The target is a putative quinol monooxygenase from Yersinia vastinensis, and the sequence used here may be just one domain of it. The site is a mostly helical surface where histidines, a proline and a glutamate lie among small or polar residues. The binder is a nanobody of 118 residues, numbered sequentially along its chain rather than by an antibody convention. All structures and outcomes described here are computed, and none comes from an experiment.

Target sequence: MNFLTSMAATTLFSLSLMSAANAEPLLRIFELGIQDNQQQAFNVAGQENLTASISTEPGVLAMYAVTVKGHPEQWRFVEIYADDAAYELHRQTPHFQHYIHSTADMLQDKKLTVLANRTLVNKGGLYFNILD

Starting nanobody: QVKLEESGGGLVQAGGSLRLSCAASGSTSSLSYMGWFRQAPGKEREFVADISFSPEKAYYADSVKGRFTIYRDNYKNTVYLQMNSLKPEDTAVYYCNAFASKKGAEYWGQGTQVTVSS

Folding the sequences together gives this model.
């Protein structure tokens, strides 16, 4: 039983309010500085979150985690969501919540870059179904 | 395959305490963490607390820090949520959740009702 089914009757009315939101893909870049003694723990937490996100959330289209070469404490996450609603659903998932709470004390800094789309292409997996 | 069974919900007066239990059965050795979400009528489901298994560490939503404690039993198949100083705004269905990171699999319980009367 998932909680989305229990909201079906009110979701249609709530969806009309949310349907004013952005329907195009959403790309996010997060820059995170991680404390030196937390690199391995953070890597594990990040891998858990990315793995769960890709495998369980149809609205998560791509996720990449890298470090700056020569600076293993400087992480870059590139994330692509089907739309704003998919991003909000992602933030409510148990794997995202675990990731955020379990890594909060590992961060030295955090920066989110909000981007405007120009060209987004890949060899597959970057599609969305407008009708459903 | 993992099955989760919640228990311990009920009706309690404000300021009171309850302890929720979530028993995991099946392929439980693959689990990386377990936790609790809650959903009040007309509201979105929200994170309450979870506990990672290796290393064992608990994490809490700000709204429950200092009042709720999540912990694991010695046999590591059951997770408890001790809820103290309960408030009417804690009224919700509480759902147990578990995650197996190597499989990328999430599991949910059926939920247990907690009602806090003023």
């Amino acid at each position: 039983m998932n909680f989305l089914t229990s909201m079906a009757a009110t979701t249609l009315f709530s969806l009309s309010l949310m349907s004013a939101a952005n329907a195009e893909p959403l790309l996010r870049i997060f820059e995170l500085g991680i404390q030196d003694n937390q690199q391995q723990a953070f890597n594990v937490a990040g891998q858990e979150n990315l793995t769960a996100s890709i495998s369980t959330e149809p609205g998560v289209l791509a996720m990449y985690a890298v470090t700056v070469k020569g600076h293993p404490e400087q992480w870059r996450f590139v994330e692509i969501y089907a739309d704003d609603a998919a991003y909000e659903l992602h933030r409510q998932t148990p794997h995202f919540q675990h990731y955020i709470h379990s890594t909060a004390d590992m961060l030295q800094d955090k920066k989110l870059t909000v981007l405007a789309n120009r060209t987004l292409v890949n060899k597959g997996g970057l599609y969305f179904n407008i009708l459903d | 395959q993992v099955k989760l069974e919640e228990s311990g919900g009920g009706l309690v007066q404000a300021g009171g305490s309850l302890r929720l239990s979530c028993a995991a059965s099946g392929s439980t050795s693959s689990l990386s963490y377990m936790g609790w979400f809650r959903q009040a009528p007309g509201k979105e489901r929200e994170f309450v607390a979870d506990i990672s298994f290796s290393p064992e560490k608990a994490y809490y939503a700000d709204s429950v820090k200092g009042r709720f404690t999540i912990y694991r039993d010695n046999y590591k198949n059951t997770v408890y949520l001790q809820m103290n100083s309960l408030k009417p705004e804690d009224t919700a269905v509480y759902y147990c959740n578990a995650f197996a990171s190597k499989k990328g699999a999430e599991y949910w319980g059926q939920g247990t009702q907690v009602t806090v009367s003023s």

In the starting model, the nanobody uses all three CDR loops and part of its framework. It meets the target from Gln92 to Ser102 and along a helical stretch bearing Glu48, Ala52 and Ser55. Each variant is built on the best design so far and compared with it.

## Variant 1: position 33

Problem: What does Y33Q, in CDR1, do to the starting design?

Solution: The modelled interface deteriorates, and the substitution is dropped. The binder's Tyr33 rests against the target's His98, whereas glutamine cannot be placed with confidence. A flexible amide is probably a poor substitute for a broad, rigid ring beside this histidine.

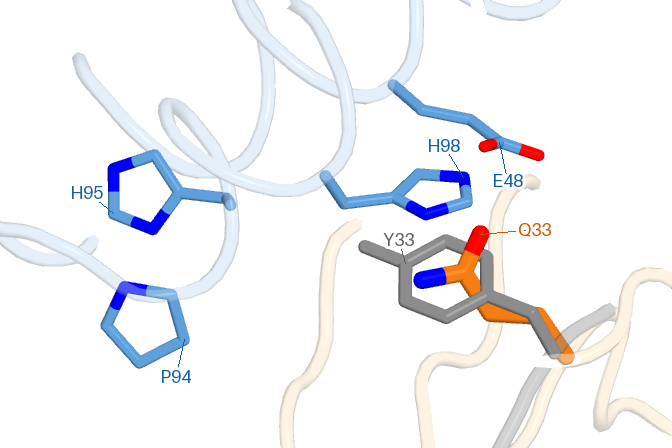
Y33Q is shown near the target's Glu48, Pro94, His95 and His98, with the old side chain gray, the new one orange and target residues blue. Each close-up shows one of several predicted models, with close polar atoms joined by dashes; the text counts only contacts that most of the models share.

## Variant 2: position 97

Problem: How does N97M, in CDR3, fare?

Solution: Predicted binding is improved, and N97M is carried forward. Both asparagine and methionine lie against the target's Pro94, but a nonpolar side chain plausibly suits the proline's hydrocarbon ring better. The gain comes despite losses elsewhere: the binder's Gly104 gives up a backbone hydrogen bond to the target's Ser55, and the binder's Glu106 no longer lies against the target's His95.

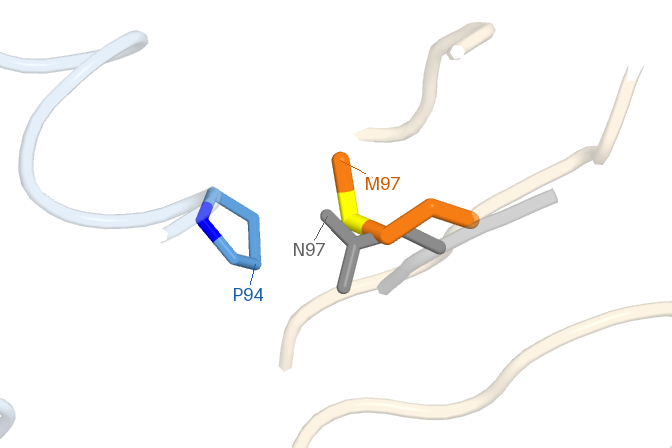
N97M is shown beside the target's Pro94.

## Variant 3: position 59

Problem: What follows from Y59T, in CDR2?

Solution: The calculation strongly disfavors it, so tyrosine stays. The binder's Tyr59 spans the target's His98, His101 and Ser102, and no reliable pose emerges with threonine. A short, branched side chain may be unable to reach across this part of the helix.

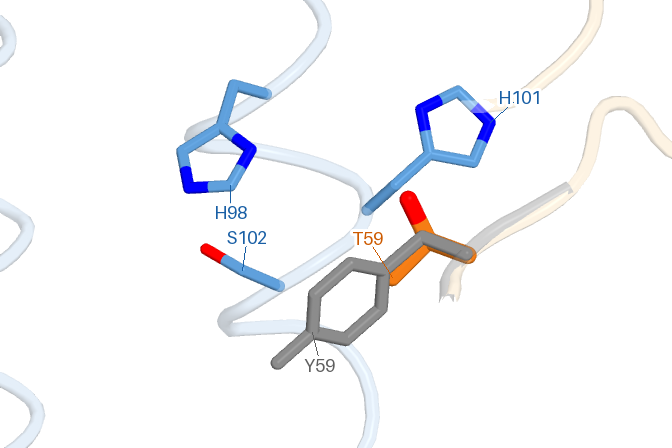
Y59T is overlaid on the earlier design's pose, with the target's His98, His101 and Ser102.

## Variant 4: position 33

Problem: How does the calculation judge Y33H?

Solution: This variant is far inferior by the score and is discarded. Tyrosine's contact with the target's His98 gives way to an uncertain placement. Histidine is aromatic but smaller and more polar, which suggests that having a ring is not enough here.

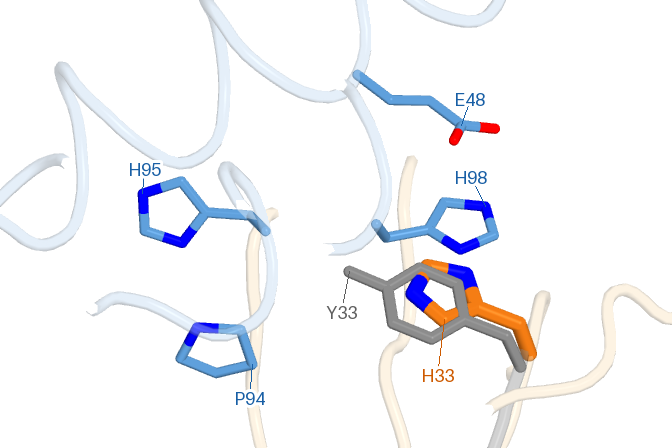
Y33H is shown with the target's Glu48, Pro94, His95 and His98.

## Variant 5: positions 33 and 50

Problem: What is the effect of Y33F + D50Y, in CDR1 and CDR2?

Solution: The pair is predicted to be severely damaging, and neither substitution is kept. Beforehand, the binder's Tyr33 and Asp50 both touch the target's His98, with Asp50 hydrogen bonding to it. Afterwards, neither new residue has a dependable position. Removing a hydroxyl at 33 or replacing a small acid with a bulky ring at 50 could be responsible, and this variant cannot separate them.

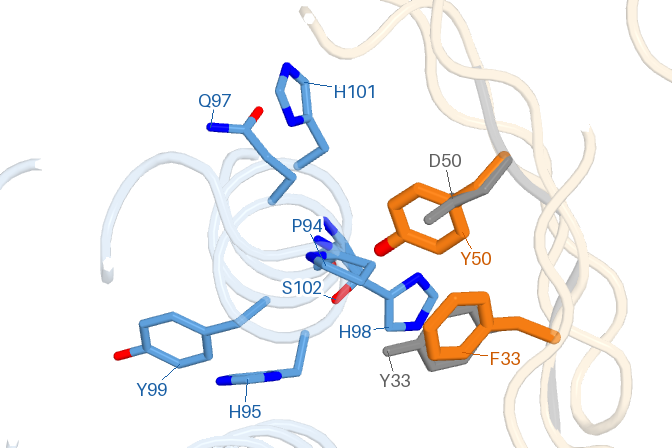
Y33F + D50Y is overlaid on the earlier design's pose, with target residues including Pro94, Gln97, His98 and His101.

## Variant 6: positions 52 and 99

Problem: What happens with S52T + F99Y, in CDR2 and CDR3?

Solution: Predicted binding is greatly reduced, so both are left behind. The binder's Ser52 only grazes the target's His98, while its Phe99 sits against the target's Ala52 and His95. The variant yields no trustworthy pose. The added methyl or the added hydroxyl may crowd the interface, but neither is tested alone.

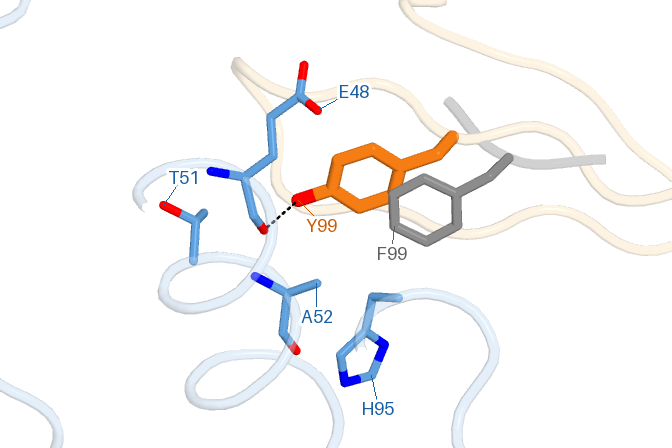
F99Y is shown with the target's Glu48, Thr51, Ala52 and His95.

## Variant 7: position 59

Problem: How does Y59Q compare with the best design so far?

Solution: It is predicted to be tolerated, with essentially no change, and Tyr59 is retained. Glutamine loses tyrosine's contact with the target's His98 but still reaches the target's His101 and Ser102. Taken with the threonine result, this suggests that length matters more than aromatic character at this position.

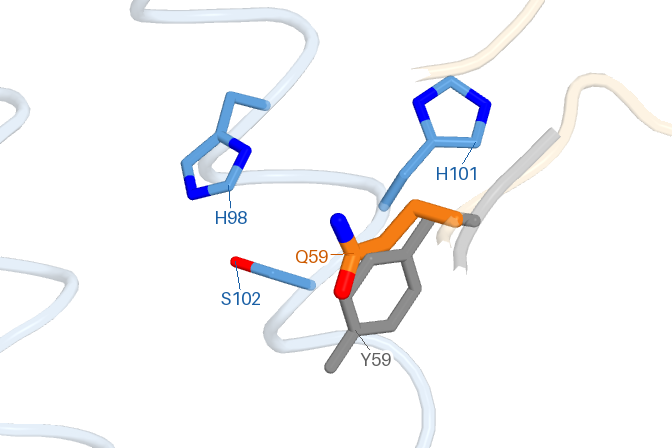
Y59Q is shown with the target's His98, His101 and Ser102.

## Variant 8: position 106

Problem: What does E106S, in CDR3, do?

Solution: The modelled interface improves, and E106S joins N97M in the best design so far. The binder's Glu106 lies against the target's Pro94, which serine only brushes. Less contact does not itself explain a gain. One possibility is that a long, charged side chain is costly to hold beside a nonpolar ring.

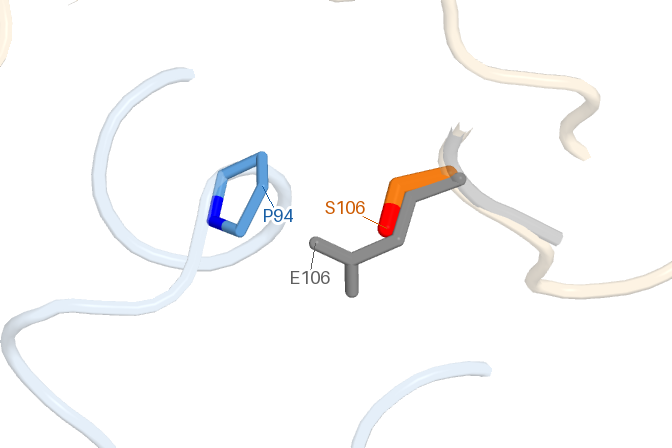
E106S is shown beside the target's Pro94, with the old binder overlaid on the new pose.

## Variant 9: positions 52 and 104

Problem: How does S52R + G104R, in CDR2 and CDR3, fare?

Solution: The calculation favors the pair, and both are carried forward. Where the binder's Ser52 scarcely meets the target's His98, Arg52 lies against it, hydrogen bonds to it and forms a salt bridge with the target's Glu48. The binder's Gly104 is only just in touch with the target's Ala52 and Thr56, whereas Arg104 settles against the target's Thr51 and Ala52. Arginine offers both a charged tip and a long stem for packing, so either substitution could contribute, and the credit cannot be divided.

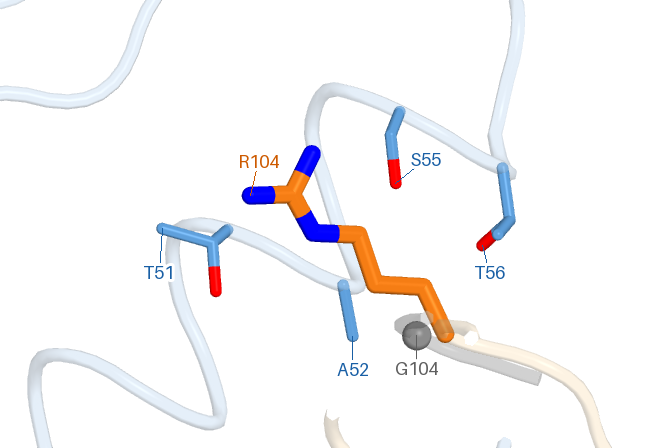
G104R is shown with the target's Thr51, Ala52, Ser55 and Thr56.

## Variant 10: position 52

Problem: What is the result of R52D?

Solution: Predicted binding is reduced, and arginine stays. Aspartate still touches and hydrogen bonds to the target's His98, but the salt bridge with the target's Glu48 disappears. Losing that bridge, and putting a negative charge in the glutamate's neighborhood, probably accounts for the decline.

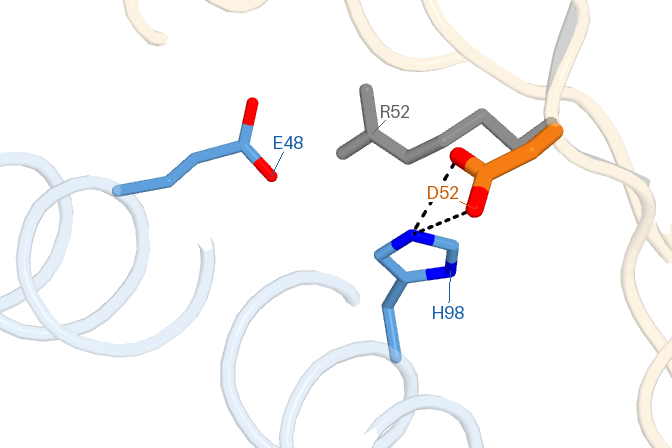
R52D is shown with the target's Glu48 and His98.

## Variant 11: position 50

Problem: What does D50E do to the design?

Solution: The modelled interface deteriorates sharply, so Asp50 is kept. Like aspartate, glutamate touches the target's His98 and hydrogen bonds to it, so the contacts do not explain the result. The extra methylene may strain the fit in a tight space.

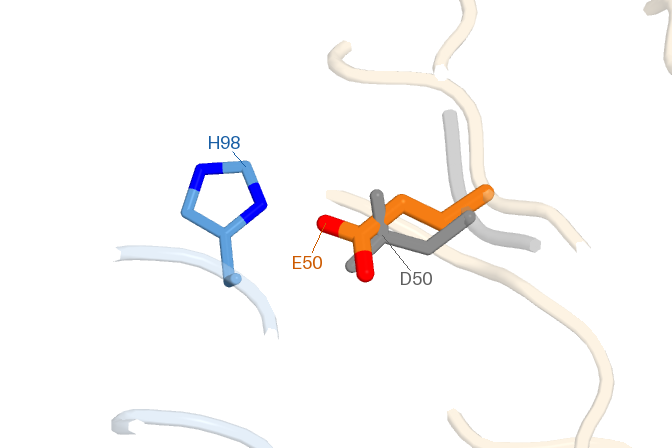
D50E is shown beside the target's His98.

## Variant 12: position 106

Problem: How is S106K judged?

Solution: It is heavily disfavored by the calculation and is not adopted. The binder's Ser106 makes only glancing contact with the target's Pro94, and the lysine variant cannot be positioned reliably. Serine outperforms both glutamate and lysine, so this spot seems to prefer a small, neutral residue to a long one of either charge.

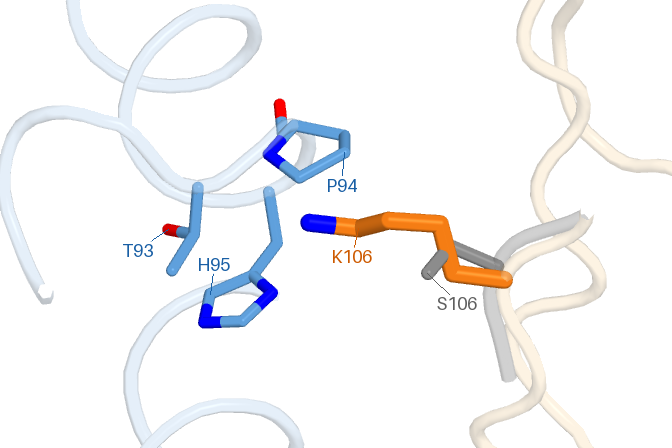
S106K is overlaid on the earlier design's pose, with the target's Thr93, Pro94 and His95.

## Variant 13: position 33

Problem: What follows from Y33N?

Solution: The variant scores as far inferior, and Tyr33 remains. With asparagine in place of the ring that meets the target's His98, the pose becomes uncertain. This short amide presumably covers too little of the histidine.

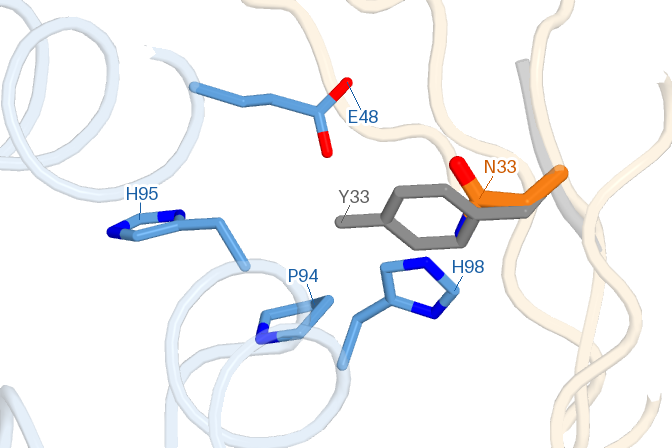
Y33N is overlaid on the earlier design's pose, with the target's Glu48, Pro94, His95 and His98.

## Variant 14: position 52

Problem: How does R52Y compare with the best design so far?

Solution: The substitution is predicted to be very damaging and is rejected. Tyrosine still lies against the target's His98, but it lacks arginine's hydrogen bond to that residue and its salt bridge to the target's Glu48. Bulk alone apparently cannot replace these polar interactions.

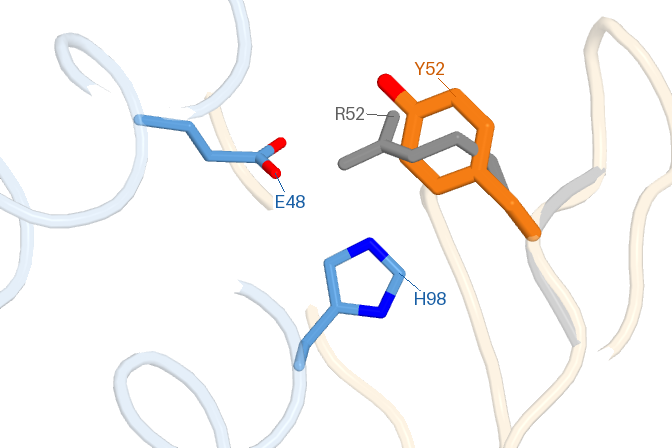
R52Y is shown with the target's Glu48 and His98, the old binder overlaid on the new pose.

## Variant 15: position 52

Problem: What is the effect of R52K?

Solution: The result is inferior by the score, so Arg52 is retained. Lysine keeps the positive charge, yet it hardly reaches the target's His98 and makes no salt bridge with the target's Glu48. Arginine's longer reach and flat guanidinium group probably let it engage both partners at once, as none of the alternatives tried does.

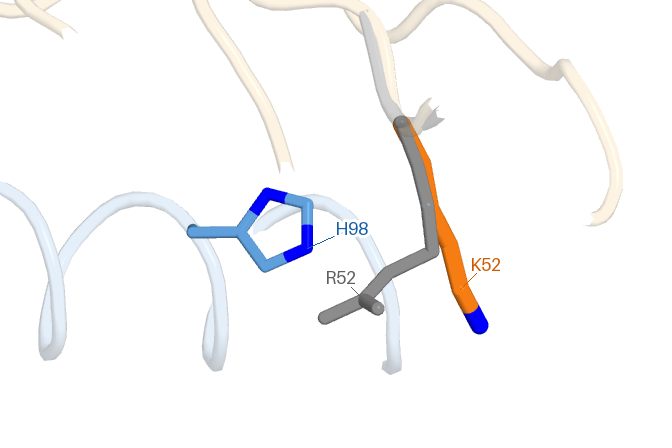
R52K is shown beside the target's His98, with the old binder overlaid on the new pose.

## Variant 16: position 33

Problem: What happens with Y33M?

Solution: Predicted binding falls steeply, and the substitution is dropped. Tyrosine's contact with the target's His98 is again replaced by an unreliable pose. Methionine is hydrophobic but has neither ring nor hydroxyl. Together with glutamine, histidine and asparagine, it suggests that this position depends on tyrosine's particular size and shape.

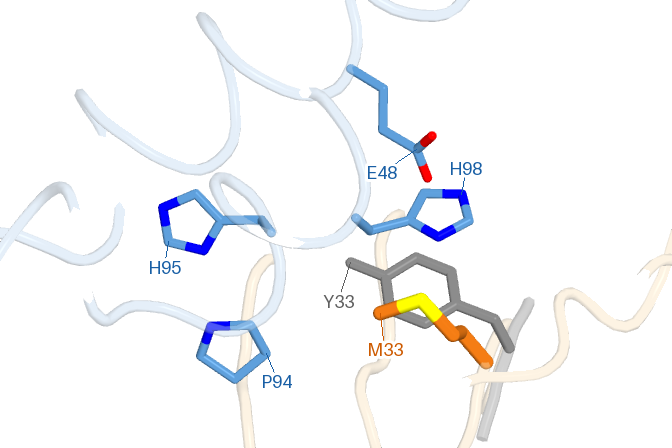
Y33M is shown with the target's Glu48, Pro94, His95 and His98.

## What the target wants

The best design overall carries S52R + N97M + G104R + E106S. It is far superior to the starting nanobody by the score, and its interface is modelled with confidence.

Final nanobody: QVKLEESGGGLVQAGGSLRLSCAASGSTSSLSYMGWFRQAPGKEREFVADIRFSPEKAYYADSVKGRFTIYRDNYKNTVYLQMNSLKPEDTAVYYCMAFASKKRASYWGQGTQVTVSS

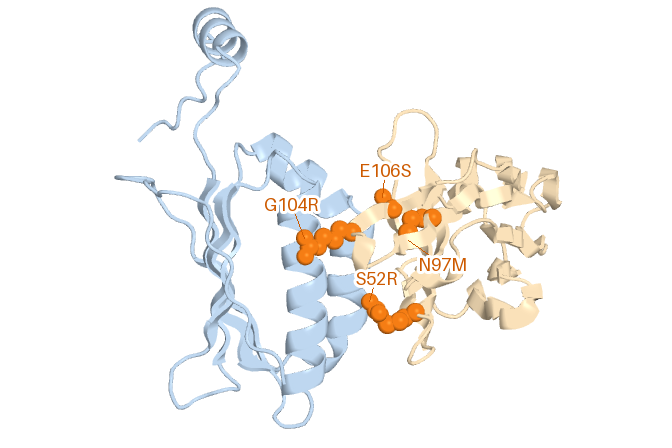
The whole final complex is shown with the target pale blue, the binder pale orange and the side chains that differ from the start as orange spheres.

The predictions favor a closely fitted group of binder side chains around the target's His98: tyrosine at 33, the short acid aspartate at 50, and arginine at 52, which also reaches the target's Glu48. Binder position 59 seems to need enough length to meet the target's His101 and Ser102, and either tyrosine or glutamine serves.

Around the target's Pro94, the calculation prefers nonpolar methionine at binder position 97 and small, neutral serine at 106. The binder's Phe99 and Arg104 cover the target's Ala52 and its surroundings, although neither position is tested alone. Other contacts persist in the model without being varied: the binder's Phe37, Phe47 and Trp108 together cover the target's Pro94, Gln97 and His101, while its Glu44 and Ser101 hydrogen bond to the target's Gln92 and Glu48, respectively.

The predictions argue against replacing the binder's Tyr33, lengthening its Asp50, exchanging its Arg52 even for lysine, shortening position 59 to threonine, or placing a long, charged side chain at 106.